# Tuning a minibinder against a phage family protein

Target, a phage family protein: MIKEVTEQELAEKSVAPRVTKAQIDSLMERVTYTVEQRPGGTTSTFVHAFLDGKFFLATGFSACVNAENFDAEIGERMARGNAEKSAENKLWELEGYRLFATNY

Starting binder: MKVVTVKENGVEVKVYLDDLGNPTGFEVKDKDGNDLFYSASVYYDPEDDALLVVVAYFDPEEDAWGIITVEIKR

Predicted complex (target, then binder):
Amino acid sequence: MIKEVTEQELAEKSVAPRVTKAQIDSLMERVTYTVEQRPGGTTSTFVHAFLDGKFFLATGFSACVNAENFDAEIGERMARGNAEKSAENKLWELEGYRLFATNY
Amino acid sequence: MKVVTVKENGVEVKVYLDDLGNPTGFEVKDKDGNDLFYSASVYYDPEDDALLVVVAYFDPEEDAWGIITVEIKR
């Protein structure tokens, strides 16, 4: 009836390393963006997110189905927003892996 | 089977297409023919009725990523 306690269970309650919002926010300050708008009246806009200008994180895309509704500024803002969200998600994933690989 | 090939800055991207023009595979190689680590995303441009393939590749000599975009007319 008695269960043995593992050494891992005895280490519970110690402050374990974790990825924090503050760490991700700090990394996001180092994210830079390049914009690729197609010429000639196209409604497609790409924004590419890089960490320190070298490490690709994500691409955000925006397109308008009807060219009459296209606004280049809105398209870029939407693509940038999408890129920023995707880059942040990528950084959470990458930092999670880095913590795992460092501790195991 | 069709292949669209784009070469930029010594990097060669091949996009393999099925008979309907849909991407089914990619090859990304450096100037020496070595495979590069990459990610590829496909977007649709409704104005041109085209597929836009964004290939992000890692250049180990520059320790940095580059982007190559391939347009596929439908």

All structures and binding outcomes here are computed predictions, not measurements.

## Gly25Ser + Asp45Glu + Val53Ala

What do these binder swaps do to the interaction with the target?

Result: Nothing notable; the interaction is predicted to hold.

The binder's loop-adjacent Asp45 forms a salt bridge with target Arg38 and hydrogen-bonds to Thr42 and Ser44. The longer glutamate keeps only the Ser44 bond, at no apparent net cost. Binder positions 25 and 53 make no steady contact. The starting design remains the reference, the best so far.

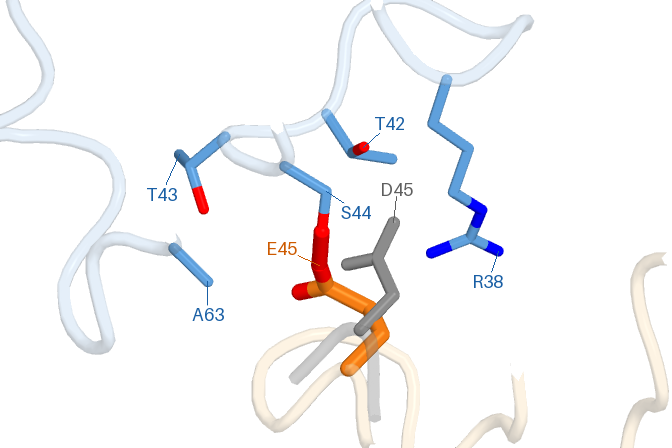
Asp45Glu near target Arg38, Thr42 and Ser44, with the old side chain gray, the new one orange and target residues blue. Here and below, any dashes link polar atoms that lie close in one sampled model; a bond that most other predictions lack is treated as absent in the text.

## Asp45Trp + Leu52Ser + Trp65Ile

Is complex formation favoured or disfavoured by this trio?

Result: Disfavoured, in the prediction.

The candidate has no reliable docked structure, so only the old contacts offer clues. Tryptophan cannot replace Asp45's salt bridge, serine lacks the bulk Leu52 rests against target Arg38 and Phe46, and isoleucine removes the ring lying against target Phe55 and Phe56. Any could contribute.

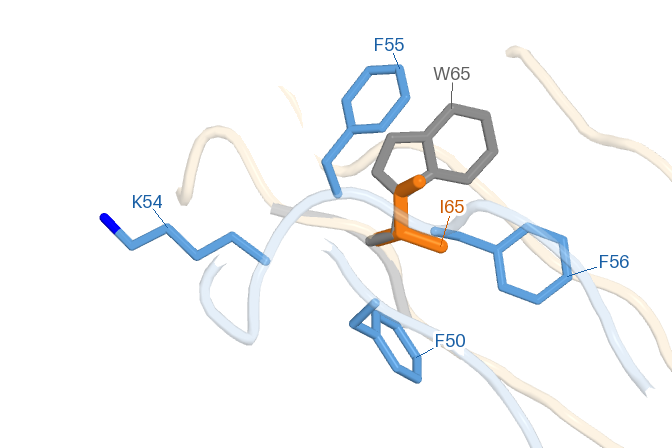
Trp65Ile overlaid on the reference pose, near target Lys54, Phe55 and Phe56.

## Pro46Tyr + Ile67Met

Does this pair reduce binding to the target?

Result: Yes, predicted binding drops.

In the reference, loop residue Pro46 touches target Ala63 and Val65, while strand residue Ile67 nestles against target His48, Phe50 and Phe56. The candidate's placement is uncertain. Both swaps trade a compact, constrained residue for a more flexible one, which may spoil the fit.

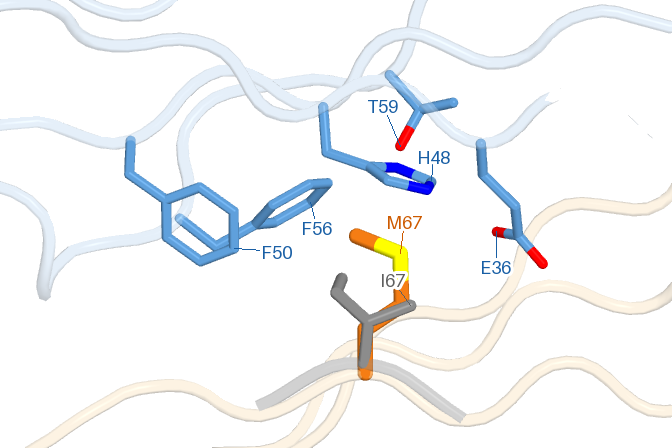
Ile67Met overlaid on the reference pose, near target His48, Phe50 and Phe56.

## Leu52Phe

Does Leu52Phe compromise binding relative to the reference?

Result: No, it is a predicted improvement.

Phenylalanine keeps this strand position's contacts with target Arg38 and Phe46 and also reaches Ser44, so the broader ring probably fills the space better. Elsewhere, binder Tyr43 gains target Thr59, while Pro46 loses target Val65 and Glu47 loses its hydrogen bond to the target's Thr43 backbone. This becomes the reference.

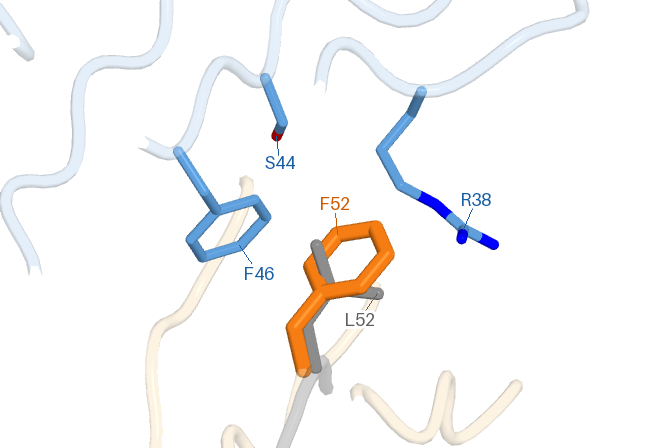
Leu52Phe beside target Arg38, Ser44 and Phe46.

## Trp65Tyr

With Trp65Tyr in the binder, would the complex be more or less stable?

Result: About equally stable, as modelled.

Like tryptophan, tyrosine lies against target Phe55 and Phe56, and the backbone hydrogen bond to target Lys54 persists. A smaller aromatic ring seems sufficient on this strand. The reference keeps Trp65.

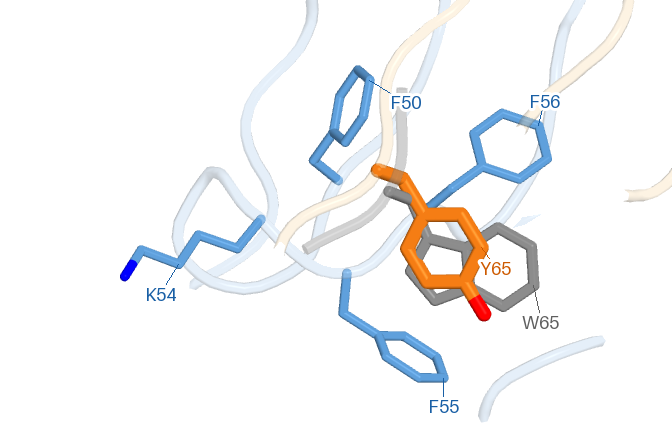
Trp65Tyr beside target Lys54, Phe55 and Phe56.

## Glu47Ala

Does the Glu47Ala variant bind less well than the reference?

Result: No, it is predicted to bind better.

Glu47 only grazes the target. Alanine settles against target Cys64, Asn66 and Ala67 and makes a backbone-to-backbone hydrogen bond with Cys64. Binder Asp45 gains bonds to the backbone of target Thr43 and Ser44, and Pro46 regains target Val65. Shedding a long, charged side chain apparently lets the loop sit closer. Ala47 is carried forward.

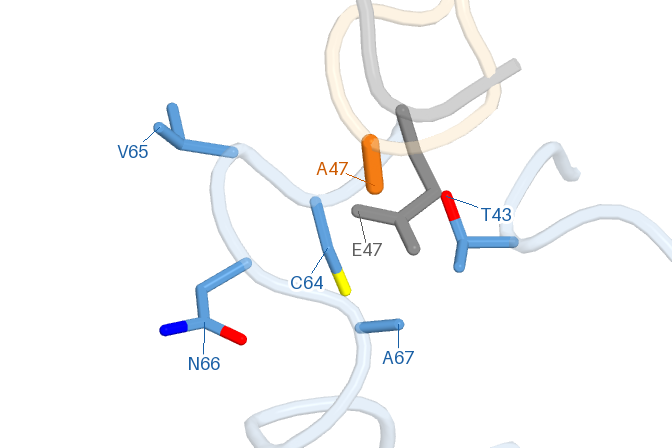
Glu47Ala beside target Cys64, Val65, Asn66 and Ala67.

## Phe52Lys

What does Phe52Lys do to the interaction?

Result: It loosens the predicted interaction drastically.

In the current reference, Phe52 sits against target Pro39, Thr42, Ser44 and Phe46. With lysine, no dependable binding mode emerges. The likely problem is a flexible, charged chain where a flat, nonpolar ring covered uncharged surface.

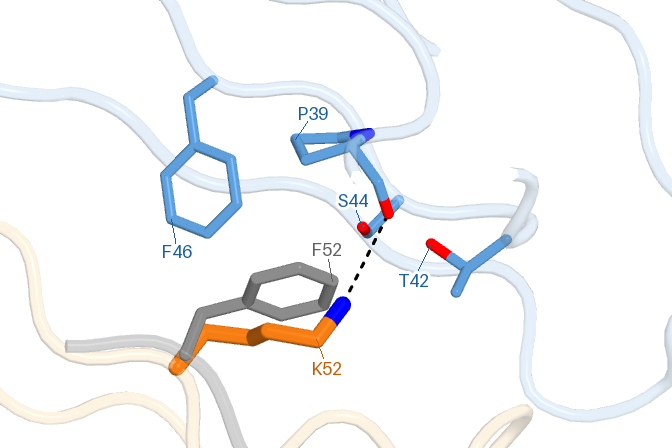
Phe52Lys near target Pro39, Thr42, Ser44 and Phe46.

## Asp45Glu + Val53Ala

Is complex formation favoured or disfavoured by these two swaps?

Result: The prediction has it disfavoured.

Glu45 still hydrogen-bonds to target Thr43 and Ser44, but gives up the Thr43 backbone and touches Thr42 instead of Ala63. Binder Ala47 loses its bond to target Cys64 and its contacts with Asn66 and Ala67. Position 53 stays out of contact.

Both swaps were tolerated in the first candidate. Perhaps the closer-fitting loop no longer has room for glutamate's extra carbon, though that swap is not isolated.

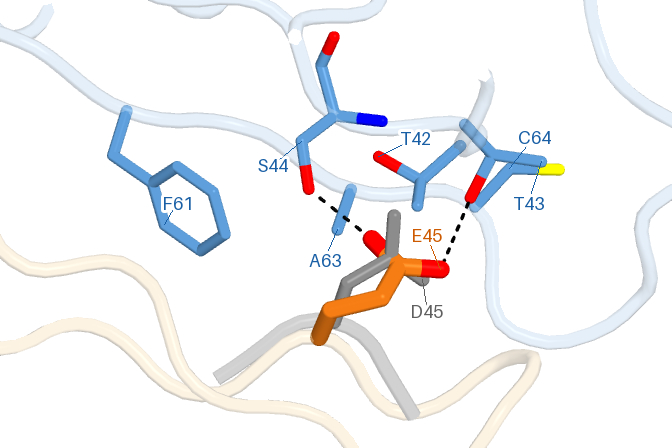
Asp45Glu among target Thr42, Thr43, Ser44 and Ala63.

## Trp65Phe

Does Trp65Phe reduce binding to the target?

Result: No, binding is expected to hold.

Phenylalanine preserves the packing against target Phe55 and Phe56 and the backbone bond to Lys54. As with tyrosine, this suggests that tryptophan's size and ring nitrogen are dispensable. The reference is unchanged.

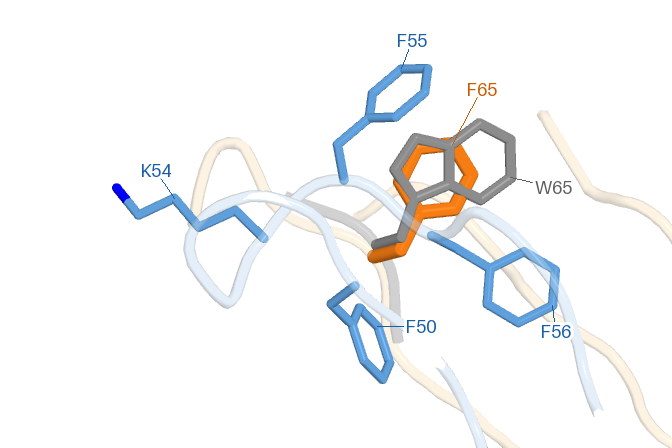
Trp65Phe beside target Lys54, Phe55 and Phe56.

## Trp65Phe + Glu71Leu

Does this pair compromise binding relative to the reference?

Result: No, modelled binding improves.

Phe65 again keeps tryptophan's contacts. Since it was neutral alone, the gain points to Glu71Leu, at least in this pairing. Glu71 began with a salt bridge to target Arg38 but by now only brushes Pro39, Gly40 and Thr42; leucine just skims Gly40. Removing an unpaired charge may help, but no new contact explains the gain. Both swaps join the reference.

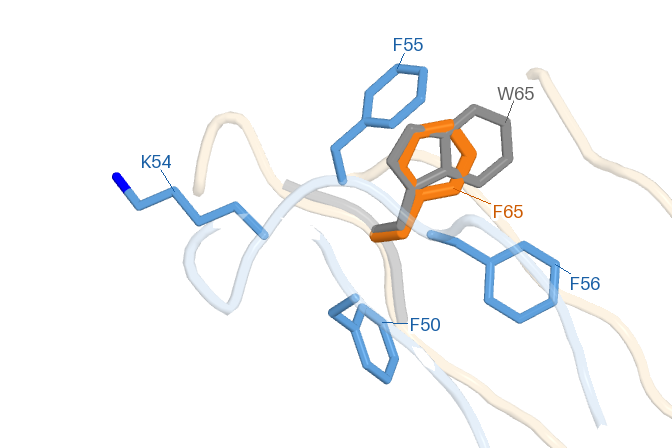
Trp65Phe near target Phe50, Lys54, Phe55 and Phe56.

## Pro46Asp + Ala56Asp + Phe65Leu

With these swaps, would the complex be more or less stable?

Result: Far less stable, by prediction.

The candidate cannot be placed with confidence. Pro46 rested on target Val65 and Ala56 on target Phe56, so both aspartates put charge where there was nonpolar contact, which is usually costly. Leucine also removes the ring beside target Phe55 and Phe56. The effects cannot be separated.

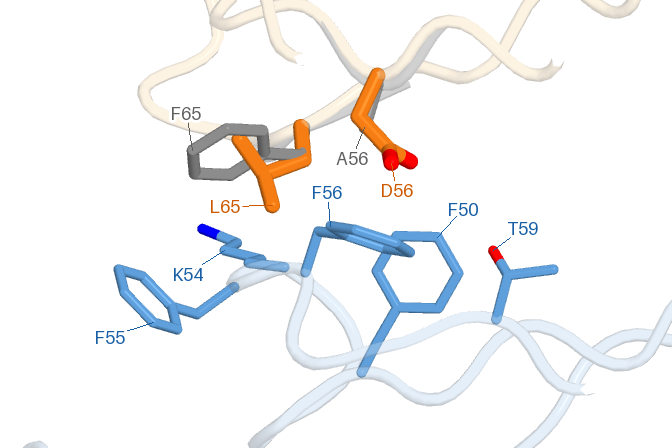
Phe65Leu and Ala56Asp overlaid on the reference pose, near target Phe50, Phe55 and Phe56.

## Leu20Asn + Asp48Ser

Does this variant bind less well than the reference?

Result: No, its computed binding is better.

Binder position 20 lies in a loop with no lasting target contact. Ser48, like the aspartate, touches target Thr42 and hydrogen-bonds to the Thr43 backbone, and binder Asp45 now also packs against Thr43. Asp48's original salt bridge to target Arg38 was already gone, so a neutral residue may suit it, but neither swap is tested alone. Both are kept.

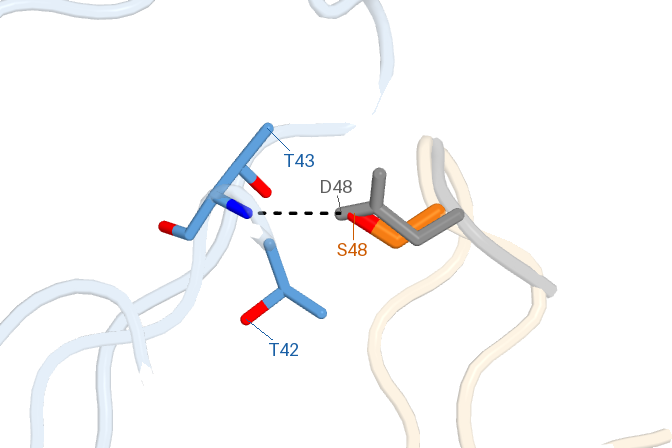
Asp48Ser beside target Thr42 and Thr43.

## Ala47Phe + Ser48Asp + Phe52Leu

What do these three swaps do to the interaction?

Result: They loosen it in the model.

Phe47 touches target Thr43, Val65, Asn66 and Ala67 but forfeits the backbone bond to Cys64. Asp48 keeps serine's contacts, while Leu52 retains target Pro39 and Phe46 but lets go of Thr42 and Ser44. Binder Val54 gains target His48, but Asp45 and Thr69 lose packing. Bulk at 47 and less reach at 52 are both plausible causes.

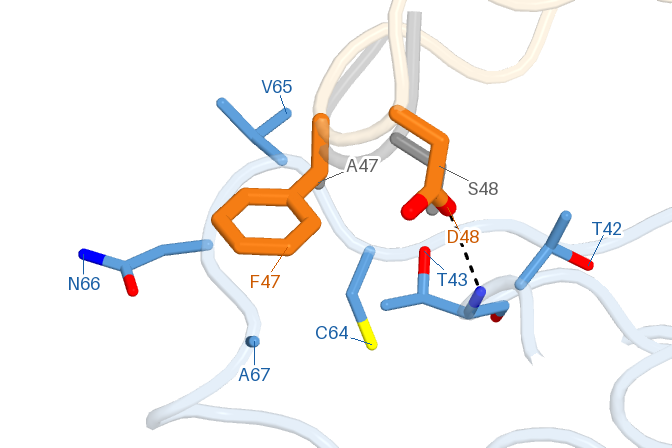
Ala47Phe and Ser48Asp near target Thr42, Thr43, Cys64 and Asn66.

## Tyr43Trp + Phe52Met + Phe65Leu

Is complex formation favoured or disfavoured by this combination?

Result: Strongly disfavoured, the model predicts.

No trustworthy docked structure appears. Binder Tyr43 fits against target Phe46, Thr59 and Phe61, where tryptophan may be too large, and positions 52 and 65 both lose their rings. Staying hydrophobic is evidently not enough, though no single swap can be blamed.

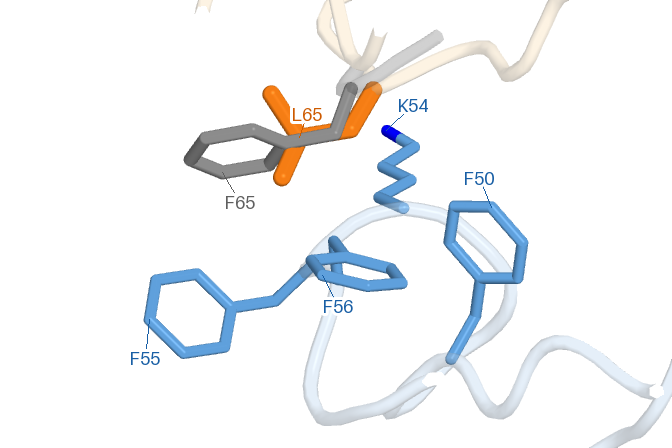
Phe65Leu near target Lys54, Phe55 and Phe56.

## Glu8Lys + Val53Ala + Asp63Gly

Do these swaps reduce binding to the target?

Result: No, they increase predicted binding.

Binder positions 8 and 53 make no steady target contact, and position 63 only grazes target Lys54 before and after. Binder Val54 does gain a contact with target His48. A small shift in the sheet or reduced negative charge could matter, but the swapped residues' contacts do not explain the result. All three enter the reference.

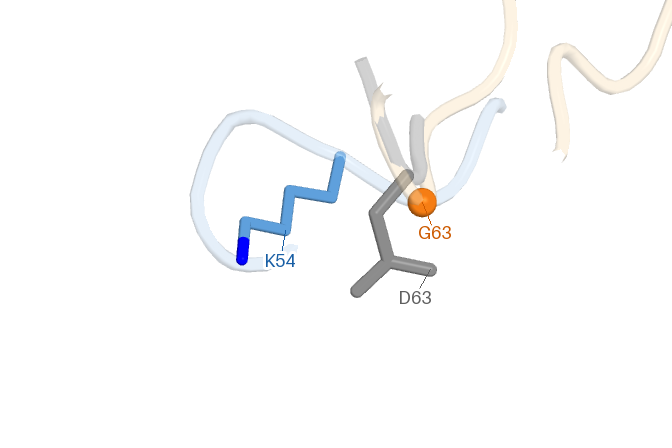
Asp63Gly near target Lys54.

## Ala50Gln + Gly63Trp

Does this pair compromise binding relative to the reference?

Result: Yes, it compromises predicted binding.

Neither larger side chain finds a real foothold: position 50 still only skims target Thr42, and position 63 target Lys54. Meanwhile binder Asp45 trades packing on target Thr43 and Ala63 for Thr42, and Ala47 loses its bond to target Cys64. The cost seems indirect, through a disturbed loop.

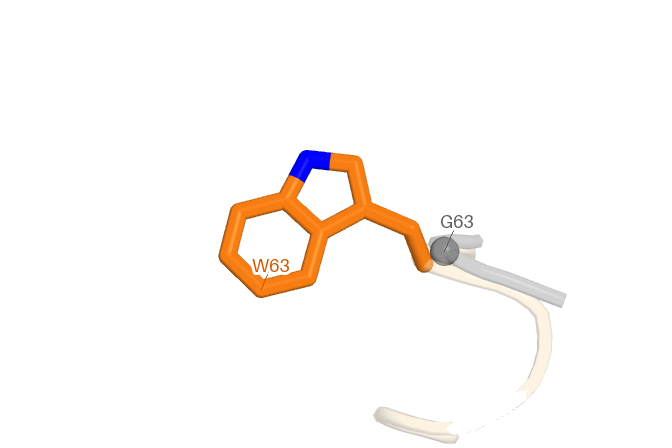
Gly63Trp, with no target residue close enough to be drawn.

## Tyr43Arg + Ala64Trp + Ile67Asp

With this trio, would the complex be more or less stable?

Result: The modelled complex is much less stable.

Its arrangement is unresolved. Arginine replaces the ring against target Phe46 and Phe61, and aspartate replaces the isoleucine against target His48, Phe50 and Phe56. Charge on these aromatic patches is a likely problem, and tryptophan may also crowd target Lys54, which Ala64 touched.

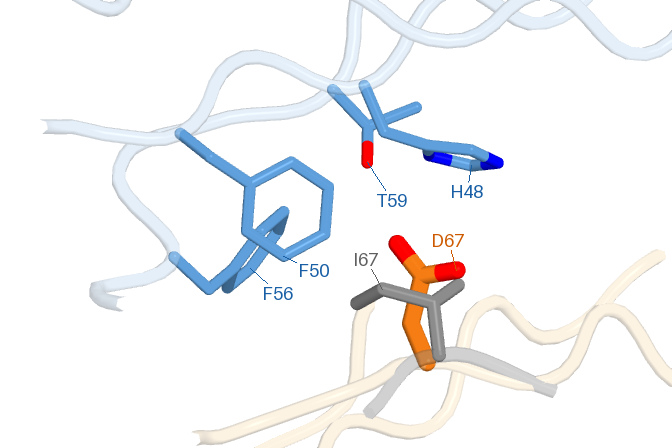
Ile67Asp overlaid on the reference pose, near target His48, Phe50 and Phe56.

## Phe52Ser + Ala64Ser

Does this variant bind less well than the reference?

Result: Yes, it is expected to bind less well.

Ser64 maintains alanine's contact with target Lys54, but Ser52 reaches only Phe46, abandoning Pro39, Thr42 and Ser44. Binder Pro46, Val54 and Thr69 also lose packing. The missing ring is the likelier cause, in line with the lysine result at 52.

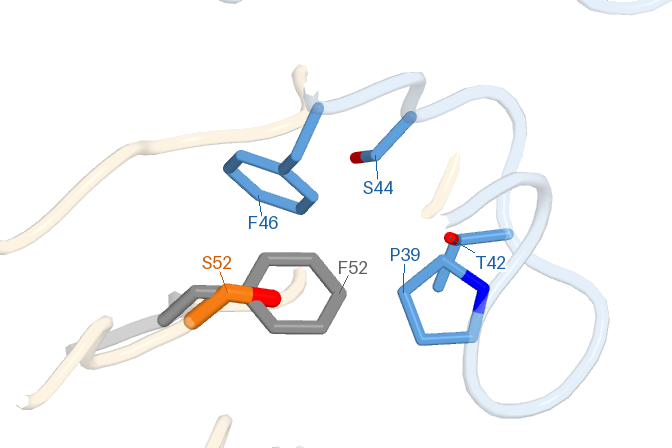
Phe52Ser near target Pro39, Thr42, Ser44 and Phe46.

## What this target wants

The best design is the reference reached with Glu8Lys + Val53Ala + Asp63Gly. It also carries Leu20Asn, Glu47Ala, Asp48Ser, Leu52Phe, Trp65Phe and Glu71Leu. Its interface is confidently modelled, and it is predicted to bind far better than the start.

Final binder: MKVVTVKKNGVEVKVYLDDNGNPTGFEVKDKDGNDLFYSASVYYDPASDALFAVVAYFDPEEGAFGIITVLIKR

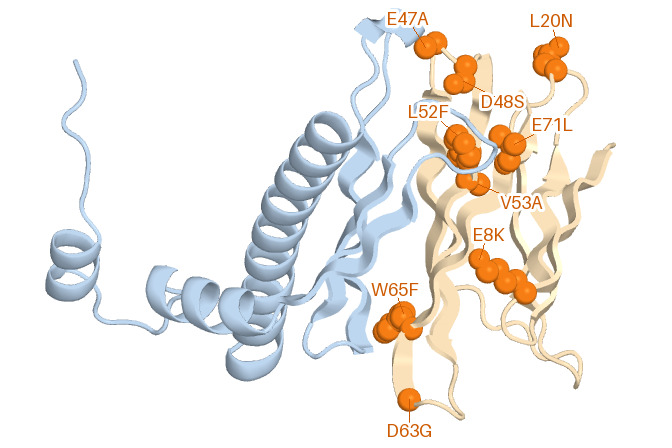
The final complex, with the target pale blue, the binder pale orange and side chains that differ from the start as orange spheres.

The predictions favor a largely nonpolar binder sheet over the target's aromatic strands. Binder Tyr43, Phe52 and Val54 surround target Phe46, with phenylalanine the best residue tried at 52. Binder Ala56, Phe65 and Ile67 cover target Phe56. Tryptophan, tyrosine and phenylalanine all serve at 65, whose backbone bonds to target Lys54. Alongside, binder Thr69 hydrogen-bonds to target Glu36.

In and beside the binder's loop, they favor compact residues: Asp45 and Ser48 for hydrogen bonds to the target's Thr43 region, Pro46 against target Val65, and Ala47 for backbone pairing with target Cys64. The initial salt bridges to target Arg38 appear dispensable.

The predictions argue against lysine at 52 and glutamate at 47. Less certainly, since the swaps came in groups, they also discourage charge at 43, 46, 56 or 67, losing the ring at 65, and extra bulk at 45, 47, 50 or 63.